The target is the Sporulation initiation factor Spo0A C-terminal domain-containing protein from Faecalibacterium.

Target sequence: MTLEYKITEMLLPFRLTWKNRATSDLIWAVRLVAEDANRIDAVDKEVYAVIAKARCCTWRGIESNIRRAMEQAWKHNRGYMEVLAGHPLDACPTAAEFIYICARAIIRQQTAENLKSMT

Starting minibinder sequence: SSDEESEDERFEAAVRLSLFLVARRFAISYGADFIDNLENEAVADLFKKILAMEDLSDEEAAEAFYEALKKMSDEDEDDFFALYDKRFRRR

Predicted structure:
């Protein structure tokens, strides 16, 4: 299964708007950080600008779209977001924090799947 | 690579395929009786469309699925994806 499939499946409990470009922007961002977690240390340059270049748009537009997807996820299923984070969230996270929560969850899922396939 | 197919186009196709494959797994898992008894007729029709596309390649079916999804109201789309349940994901 592709990384895009795994991210898509993981995000389903958030009830996102899948016909919206914001959802695919989020998936792209999560994939980039799951592939290289160091990208989160410079998210504007290493995530938003990378997607913006590939999609021929502005990095602020990418950030805005991902923030909207995050806000939708928070509204629909805060509890699931806290499950992915592994701890309570006192307030709605930033877009960057949400990307990192999702990317770490994907990395944990892949590690668990790899261990199962070895047994 | 060439300028005939952008990275954006390839990524969007991959996302659409991914969404379709997950949705098809749900449609198969639910079965015809459950789908026939759904109150939201637009949601039921979308599941029936997914199951009727066995003659298409996965890529062709994913595009047809996405075009149908785009025609749904936001409320109907939300109802479709609200049927996803942790119980079906198994732990």
């Amino acid at each position: 299964m592709t990384l895009e499939y795994k991210i898509t499946e993981m995000l389903l409990p958030f009830r996102l708007t899948w016909k919206n470009r914001a959802t695919s922007d989020l998936i792209w961002a999560v994939r980039l950080v799951a592939e290289d977690a160091n990208r989160i240390d410079a998210v504007d340059k290493e995530v938003y600008a990378v997607i913006a270049k590939a999609r021929c748009c502005t990095w602020r537009g990418i950030e805005s779209n991902i923030r909207r997807a995050m806000e939708q996820a928070w509204k629909h299923n805060r509890g699931y977001m806290e499950v992915l984070a592994g701890h309570p969230l006192d307030a709605c996270p930033t877009a960057a924090e949400f990307i990192y929560i999702c990317a770490r969850a994907i990395i944990r899922q892949q590690t668990a799947e790899n261990l199962k396939s070895m047994t | 690579s060439s300028d005939e197919e952008s990275e954006d186009e390839r990524f969007e196709a991959a996302v659409r395929l991914s969404l379709f494959l997950v949705a098809r797994r749900f449609a198969i898992s639910y079965g015809a009786d459950f789908i026939d008894n759904l109150e939201n007729e637009a949601v039921a029709d979308l599941f029936k469309k997914i199951l009727a596309m066995e003659d298409l390649s996965d890529e062709e079916a994913a595009e047809a699925f996405y075009e149908a999804l785009k025609k749904m109201s936001d409320e109907d789309e939300d109802d479709f994806f609200a049927l996803y349940d942790k119980r079906f994901r198994r732990r």

Every structure and outcome here was predicted by computer, and no binding was measured.

## Round 1

The binder received M72→E, D78→F and F81→R. Its M72 backbone had hydrogen-bonded to target K19, D78 had paired with target R15, and F81 had rested on target L12 and W18. What these substitutions did, basically, was sharply reduce predicted binding. No reliable pose emerged. Placing a charge on a hydrophobic patch while removing a salt bridge may have been responsible.

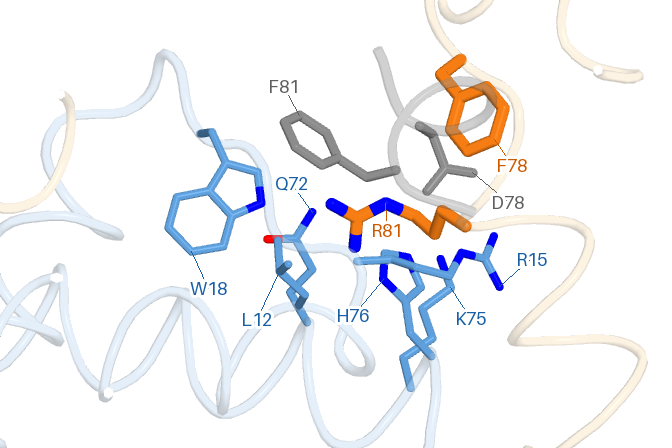
F81→R and D78→F overlaid on the earlier pose near target L12, R15 and W18, with old side chains gray, new ones orange and target residues blue. These views use one predicted model apiece and draw its polar contacts as dashes; only those that persist from model to model count as bonds in the text.

## Round 2

E7→I and F11→K altered helix 1, where E7 lay against target W28 and F11 against target S24, I27, W28 and R31. Introducing them brought a steep decline in predicted binding. I7 kept its contact. K11 paired with target E4 but left I27 and approached the like-charged R31, probably a poor exchange for aromatic packing.

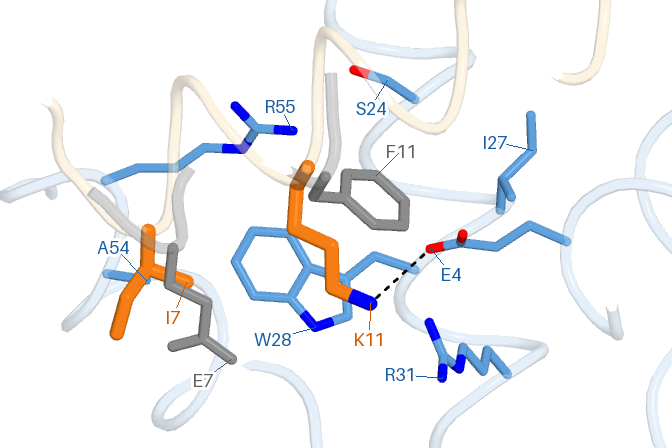
F11→K and E7→I with target E4, I27, W28 and R31.

## Round 3

F11→Y revisited that site, alongside E77→K in helix 5. Binder E77 had touched target T17, hydrogen-bonded to the W18 backbone and formed a salt bridge with K19. Engineered into the current lead, the pair greatly loosened modelled binding. Y11 bonded to the target W28 backbone but lost I27 and R31, while K77 faced target K19. Disturbed packing, charge repulsion or both could explain the loss.

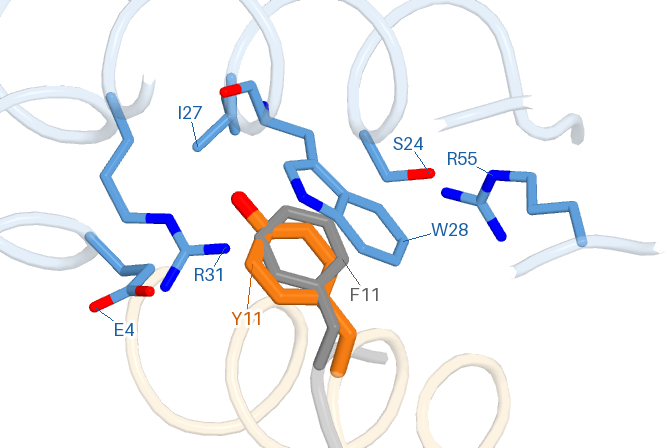
F11→Y with target E4, S24, I27, W28 and R31.

## Round 4

E12→D and V22→L also fell in helix 1. E12 had bonded to target R21, R55 and S24, and V22 had touched target Y5 and L12. With both on the binder, predicted binding was up versus the current lead. D12 kept the same partners, while L22 additionally reached target T8 and E9. The larger leucine may have filled that surface better, though neither substitution was tested alone. This variant became the current lead.

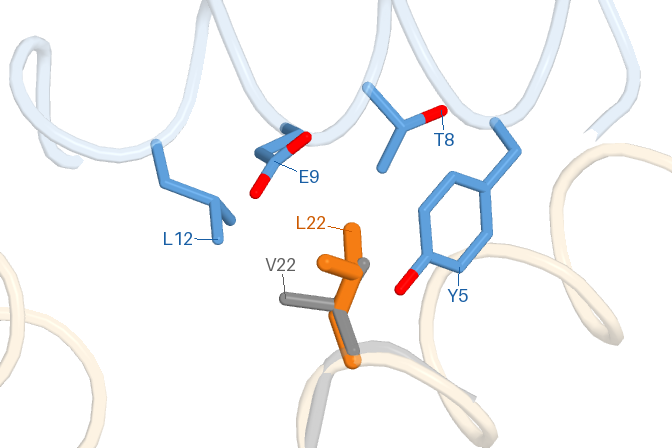
V22→L with target Y5, T8, E9 and L12.

## Round 5

S18→Y, L21→V and E77→D came together. S18 had hydrogen-bonded to the target Y5 backbone, L21 had leaned on Y5, and E77 had held target W18 and K19. The variant showed a large predicted loss of binding relative to the current lead. V21 still touched Y5, but Y18 bonded to target T2 instead, and D77 lost its backbone bond and salt bridge. Tyrosine may have been too bulky for the serine's place.

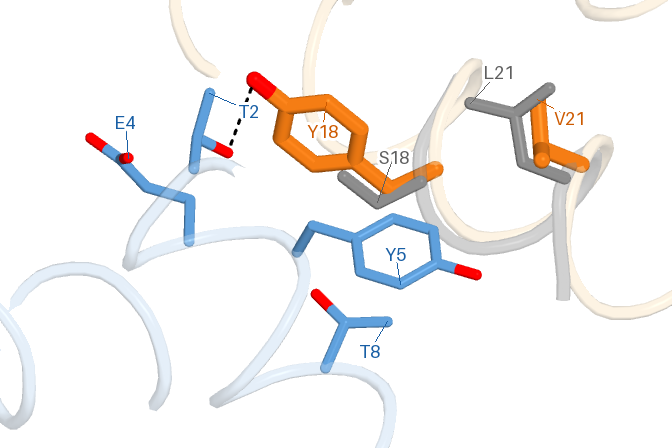
S18→Y and L21→V with target T2, E4, Y5 and T8.

## Round 6

V15→A, S18→G and L19→M changed the middle of helix 1. V15 had touched target W18 and I27, S18 target Y5 and T8, and L19 target T8 and W18. Their net effect was to reduce predicted binding. M19 added target L12, but A15 lost I27 and G18 only grazed Y5. The smaller residues probably left gaps, and glycine also tends to destabilize helices.

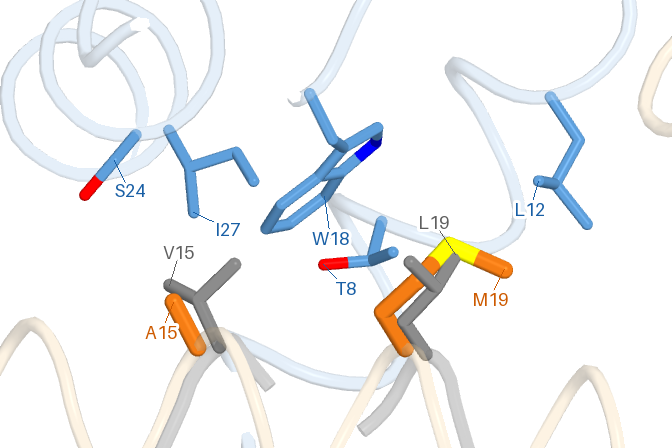
L19→M and V15→A with target T8, L12, W18 and I27.

## Round 7

Next came A64→R, Y84→M and D85→S. A64 had no lasting target contact, Y84 lay on target L12 and P13, and D85 brushed target P13 and N77. Introducing the trio gave an improvement in predicted binding. R64 made no lasting contact, and M84 and S85 touched only lightly. Elsewhere, binder L69 met target W18, and binder E77 gained target T17 but lost its K19 salt bridge. These contacts did not clearly explain the gain. The variant became the current lead.

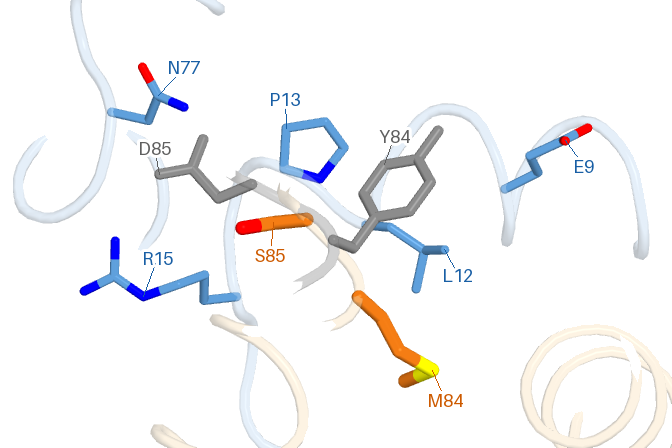
D85→S and Y84→M with target L12, P13, R15 and N77.

## Round 8

S2→R and R16→N replaced binder residues with no persistent target contact, while K70→M replaced one skimming target W18 and K19. Built into the current lead, they roughly preserved predicted binding. M70 settled against both residues and N16 grazed W18, but binder Y66 lost its bond to the W18 backbone, perhaps offsetting the packing. The lead was retained.

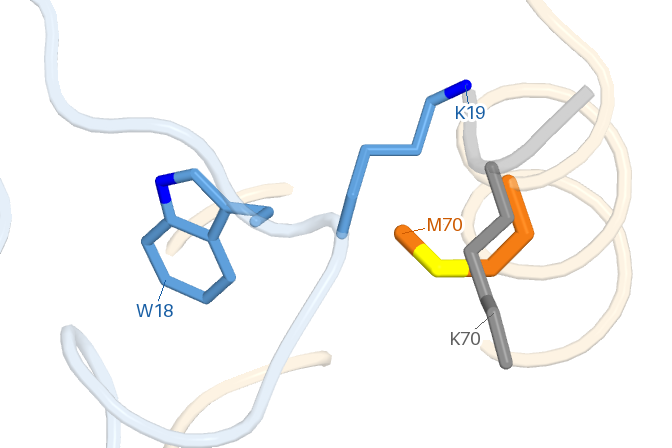
K70→M with target W18 and K19.

## Round 9

K70→M returned with D8→A, which removed the binder aspartate paired with target R21 and R55. Predicted binding was essentially flat versus the current lead, which stayed. A8 touched target W28 and R55, and M70 again lay on target W18 and K19. The salt bridges from D8 seemed dispensable, possibly because solvent exposure weakened them.

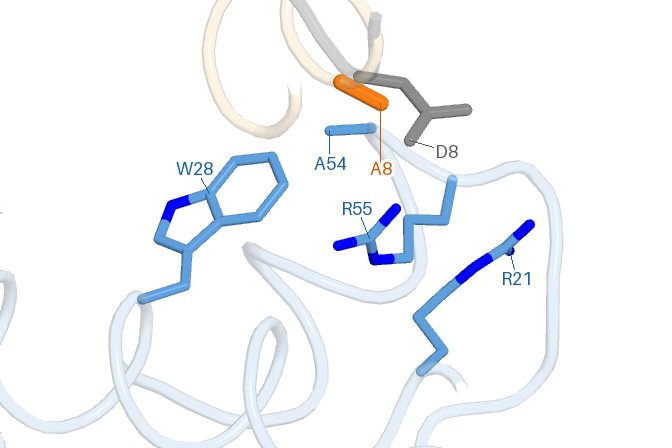
D8→A with target R21, W28 and R55.

## Round 10

L19→S, L22→V and E77→W followed. L19 had contacted target T8 and W18, L22 target Y5, T8 and E9, and E77 target T17, W18 and K19. The computed result was a loss of binding relative to the current lead. Neither S19 nor V22 reached T8, and W77 packed without the glutamate's hydrogen bonds. Binder D78 also parted from target R15. Thinner hydrophobic cover was one plausible cause.

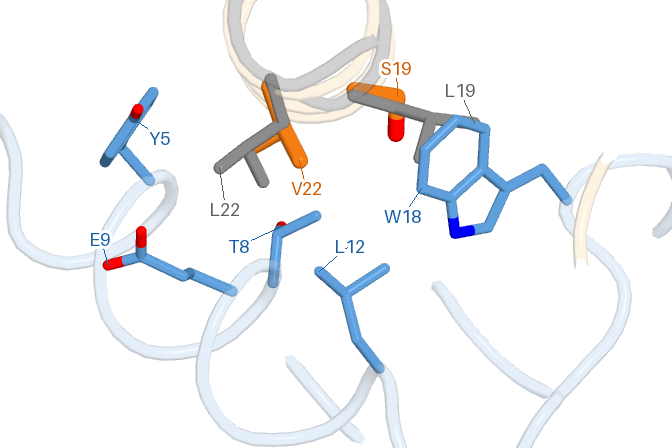
L22→V and L19→S with target Y5, T8, E9, L12 and W18.

## Round 11

F81→M changed the binder ring resting on target L12, R15 and W18, and F88→Y changed a loop residue with no regular contact. Basically, they left predicted binding as it was, and the lead stood. M81 lost L12 but kept R15 and W18, while Y88 remained unengaged. A flexible hydrophobic side chain apparently sufficed at position 81.

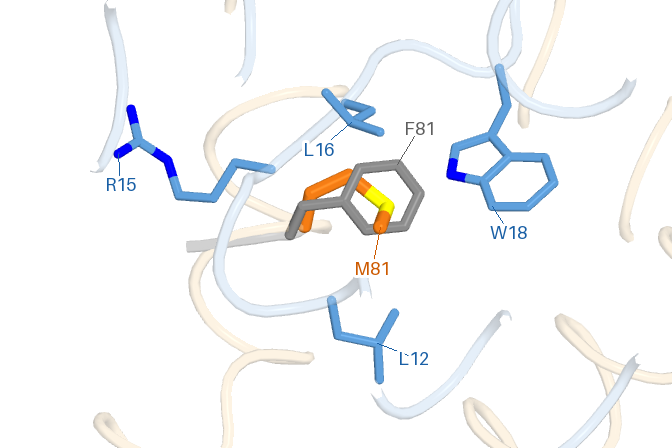
F81→M with target L12, R15 and W18.

## Round 12

D8→A, K70→M and F81→M were combined, replacing binder residues beside target R21 and R55, W18 and K19, and L12, R15 and W18, respectively. This brought no real shift in predicted binding, and no new lead. M70 and M81 packed as in earlier rounds, and A8 touched only target W28. Binder D12 also lost target R21 and S24, suggesting some slack in this polar network.

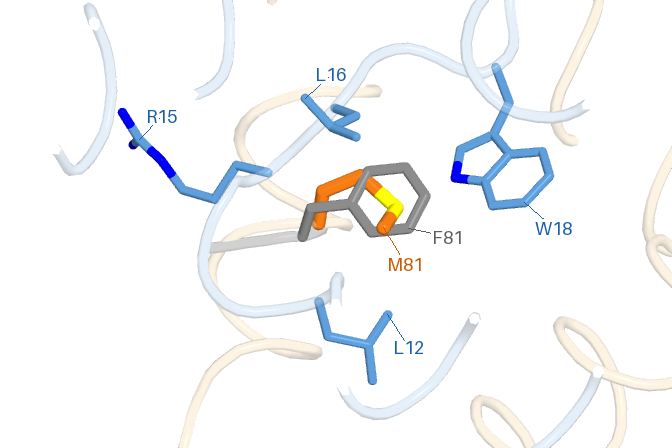
F81→M, in the triple variant, with target L12, R15 and W18.

## Round 13

V15→M, L19→V and D78→H were tried. V15 had contacted target W18 and I27, L19 target T8 and W18, and D78 target R15. Engineered into the current lead, they loosened modelled binding. M15 traded W18 for target E4, V19 scarcely reached its partners, and H78 offered a hydrogen bond in place of a salt bridge. Poorer packing around W18 may have contributed.

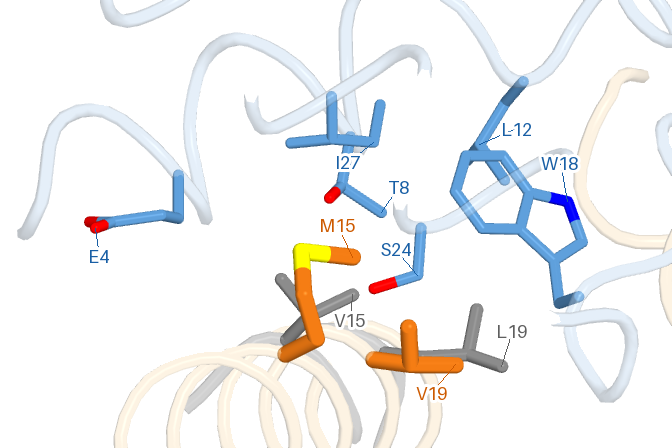
V15→M and L19→V with target E4, T8, W18 and I27.

## Round 14

E7→Q, L19→A and R25→K lay along helix 1. E7 had touched target W28 and A54, L19 target T8 and W18, and R25 target Y5 and E9. Predicted binding was down versus the current lead. Q7 kept its contacts, A19 lost T8, and K25 retained the E9 salt bridge without the Y5 hydrogen bond. Either shortened side chain could have been responsible.

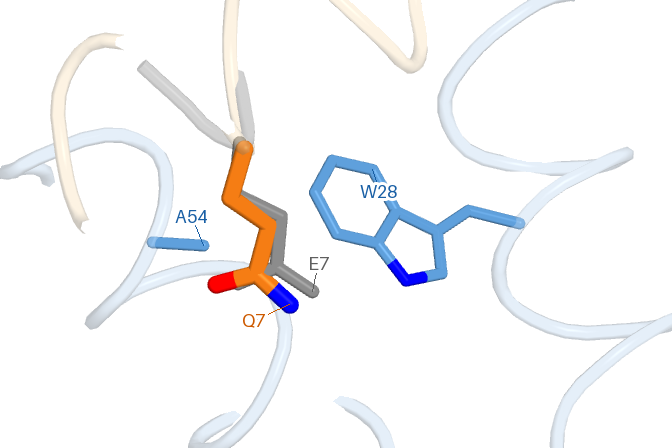
E7→Q with target W28 and A54.

## Round 15

R16→N and F88→Y paired two binder positions lacking stable target contacts. The predicted result was near parity with the current lead, which was kept. N16 only brushed target W18 and Y88 found no partner, consistent with both being peripheral.

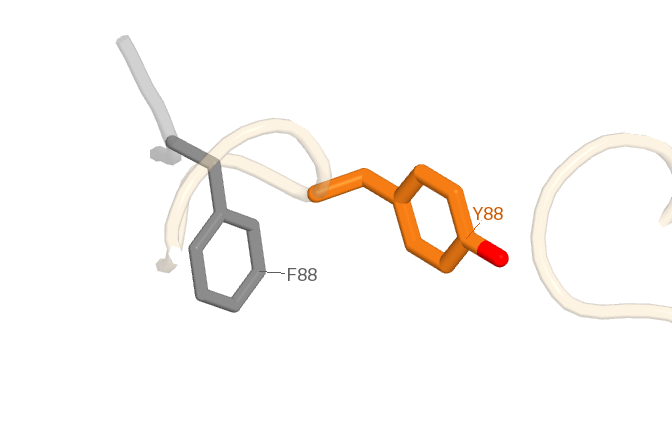
F88→Y, with the old binder overlaid on the new pose and no target residue near enough to draw.

## Round 16

E77→S, F81→M and R87→M came next. E77 had engaged target T17, W18 and K19, F81 target L12, R15 and W18, and R87 nothing consistently. Together they left predicted binding about where it was, so the lead remained. S77 kept only K19, M81 kept only W18, and M87 stayed free. Binder F88 reached target E9 and L12, perhaps compensating. The hydrogen bonds of E77 thus appeared nonessential.

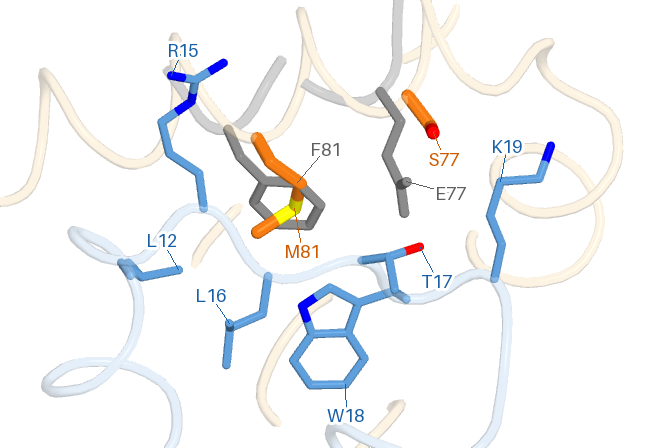
F81→M and E77→S with target L12, R15, T17, W18 and K19.

## Round 17

F65→L and K70→M altered helix 4, where F65 had no sustained target contact and K70 skimmed target W18 and K19. Introducing them produced no appreciable shift in predicted binding, and the lead held. L65 stayed unengaged and M70 lay on K19. Binder L19 lost target T8, and binder Y66 and L69 lost contacts with target W18, so these individual contacts seemed expendable here.

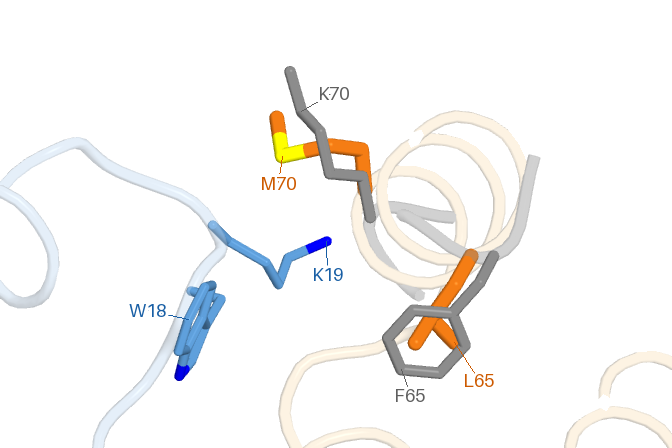
K70→M and F65→L with target W18 and K19.

## What the predictions favor

The best design came from round 7 and carried E12→D, V22→L, A64→R, Y84→M and D85→S. It had a confidently modelled interface and far better predicted binding than the start.

Final sequence: SSDEESEDERFDAAVRLSLFLLARRFAISYGADFIDNLENEAVADLFKKILAMEDLSDEEAAERFYEALKKMSDEDEDDFFALMSKRFRRR

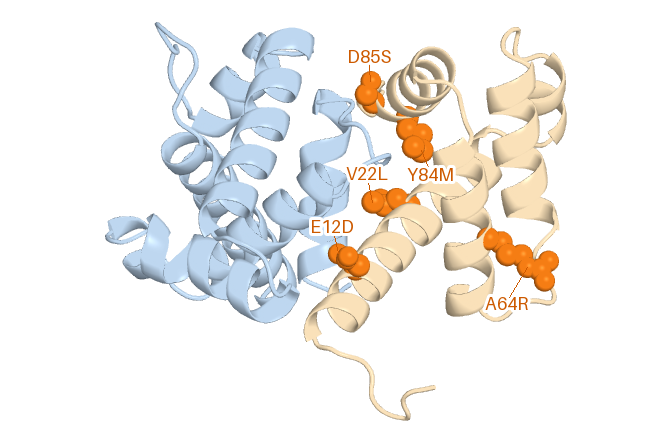
The final complex, with the target pale blue, the binder pale orange and side chains that differ from the start as orange spheres.

The predictions favor a hydrophobic face on binder helix 1: phenylalanine at 11 against target I27, W28 and R31, valine at 15 and leucine at 19 beside target W18, and leucine at 22 over target Y5 and T8. They also favor a small serine at 18, bonded to the target Y5 backbone, and arginine at 25, reaching target Y5 and E9. Every variant altering 11, 15, 18 or 19 fared worse, though always with other substitutions present.

In helix 5, the predictions favor phenylalanine or methionine at 81 against target W18, and aspartate at 78 facing target R15. Glutamate or serine suited 77, whereas lysine, aspartate and tryptophan appeared only in poorer variants. Acidic residues at 8 and 12 complemented target R21 and R55, though the one at 8 was replaceable, and binder positions 16, 70 and 88 tolerated change. The models argue against positive charge at 11, 77 or 81, bulk at 18, and shrinking the hydrophobic side chains in the middle of helix 1.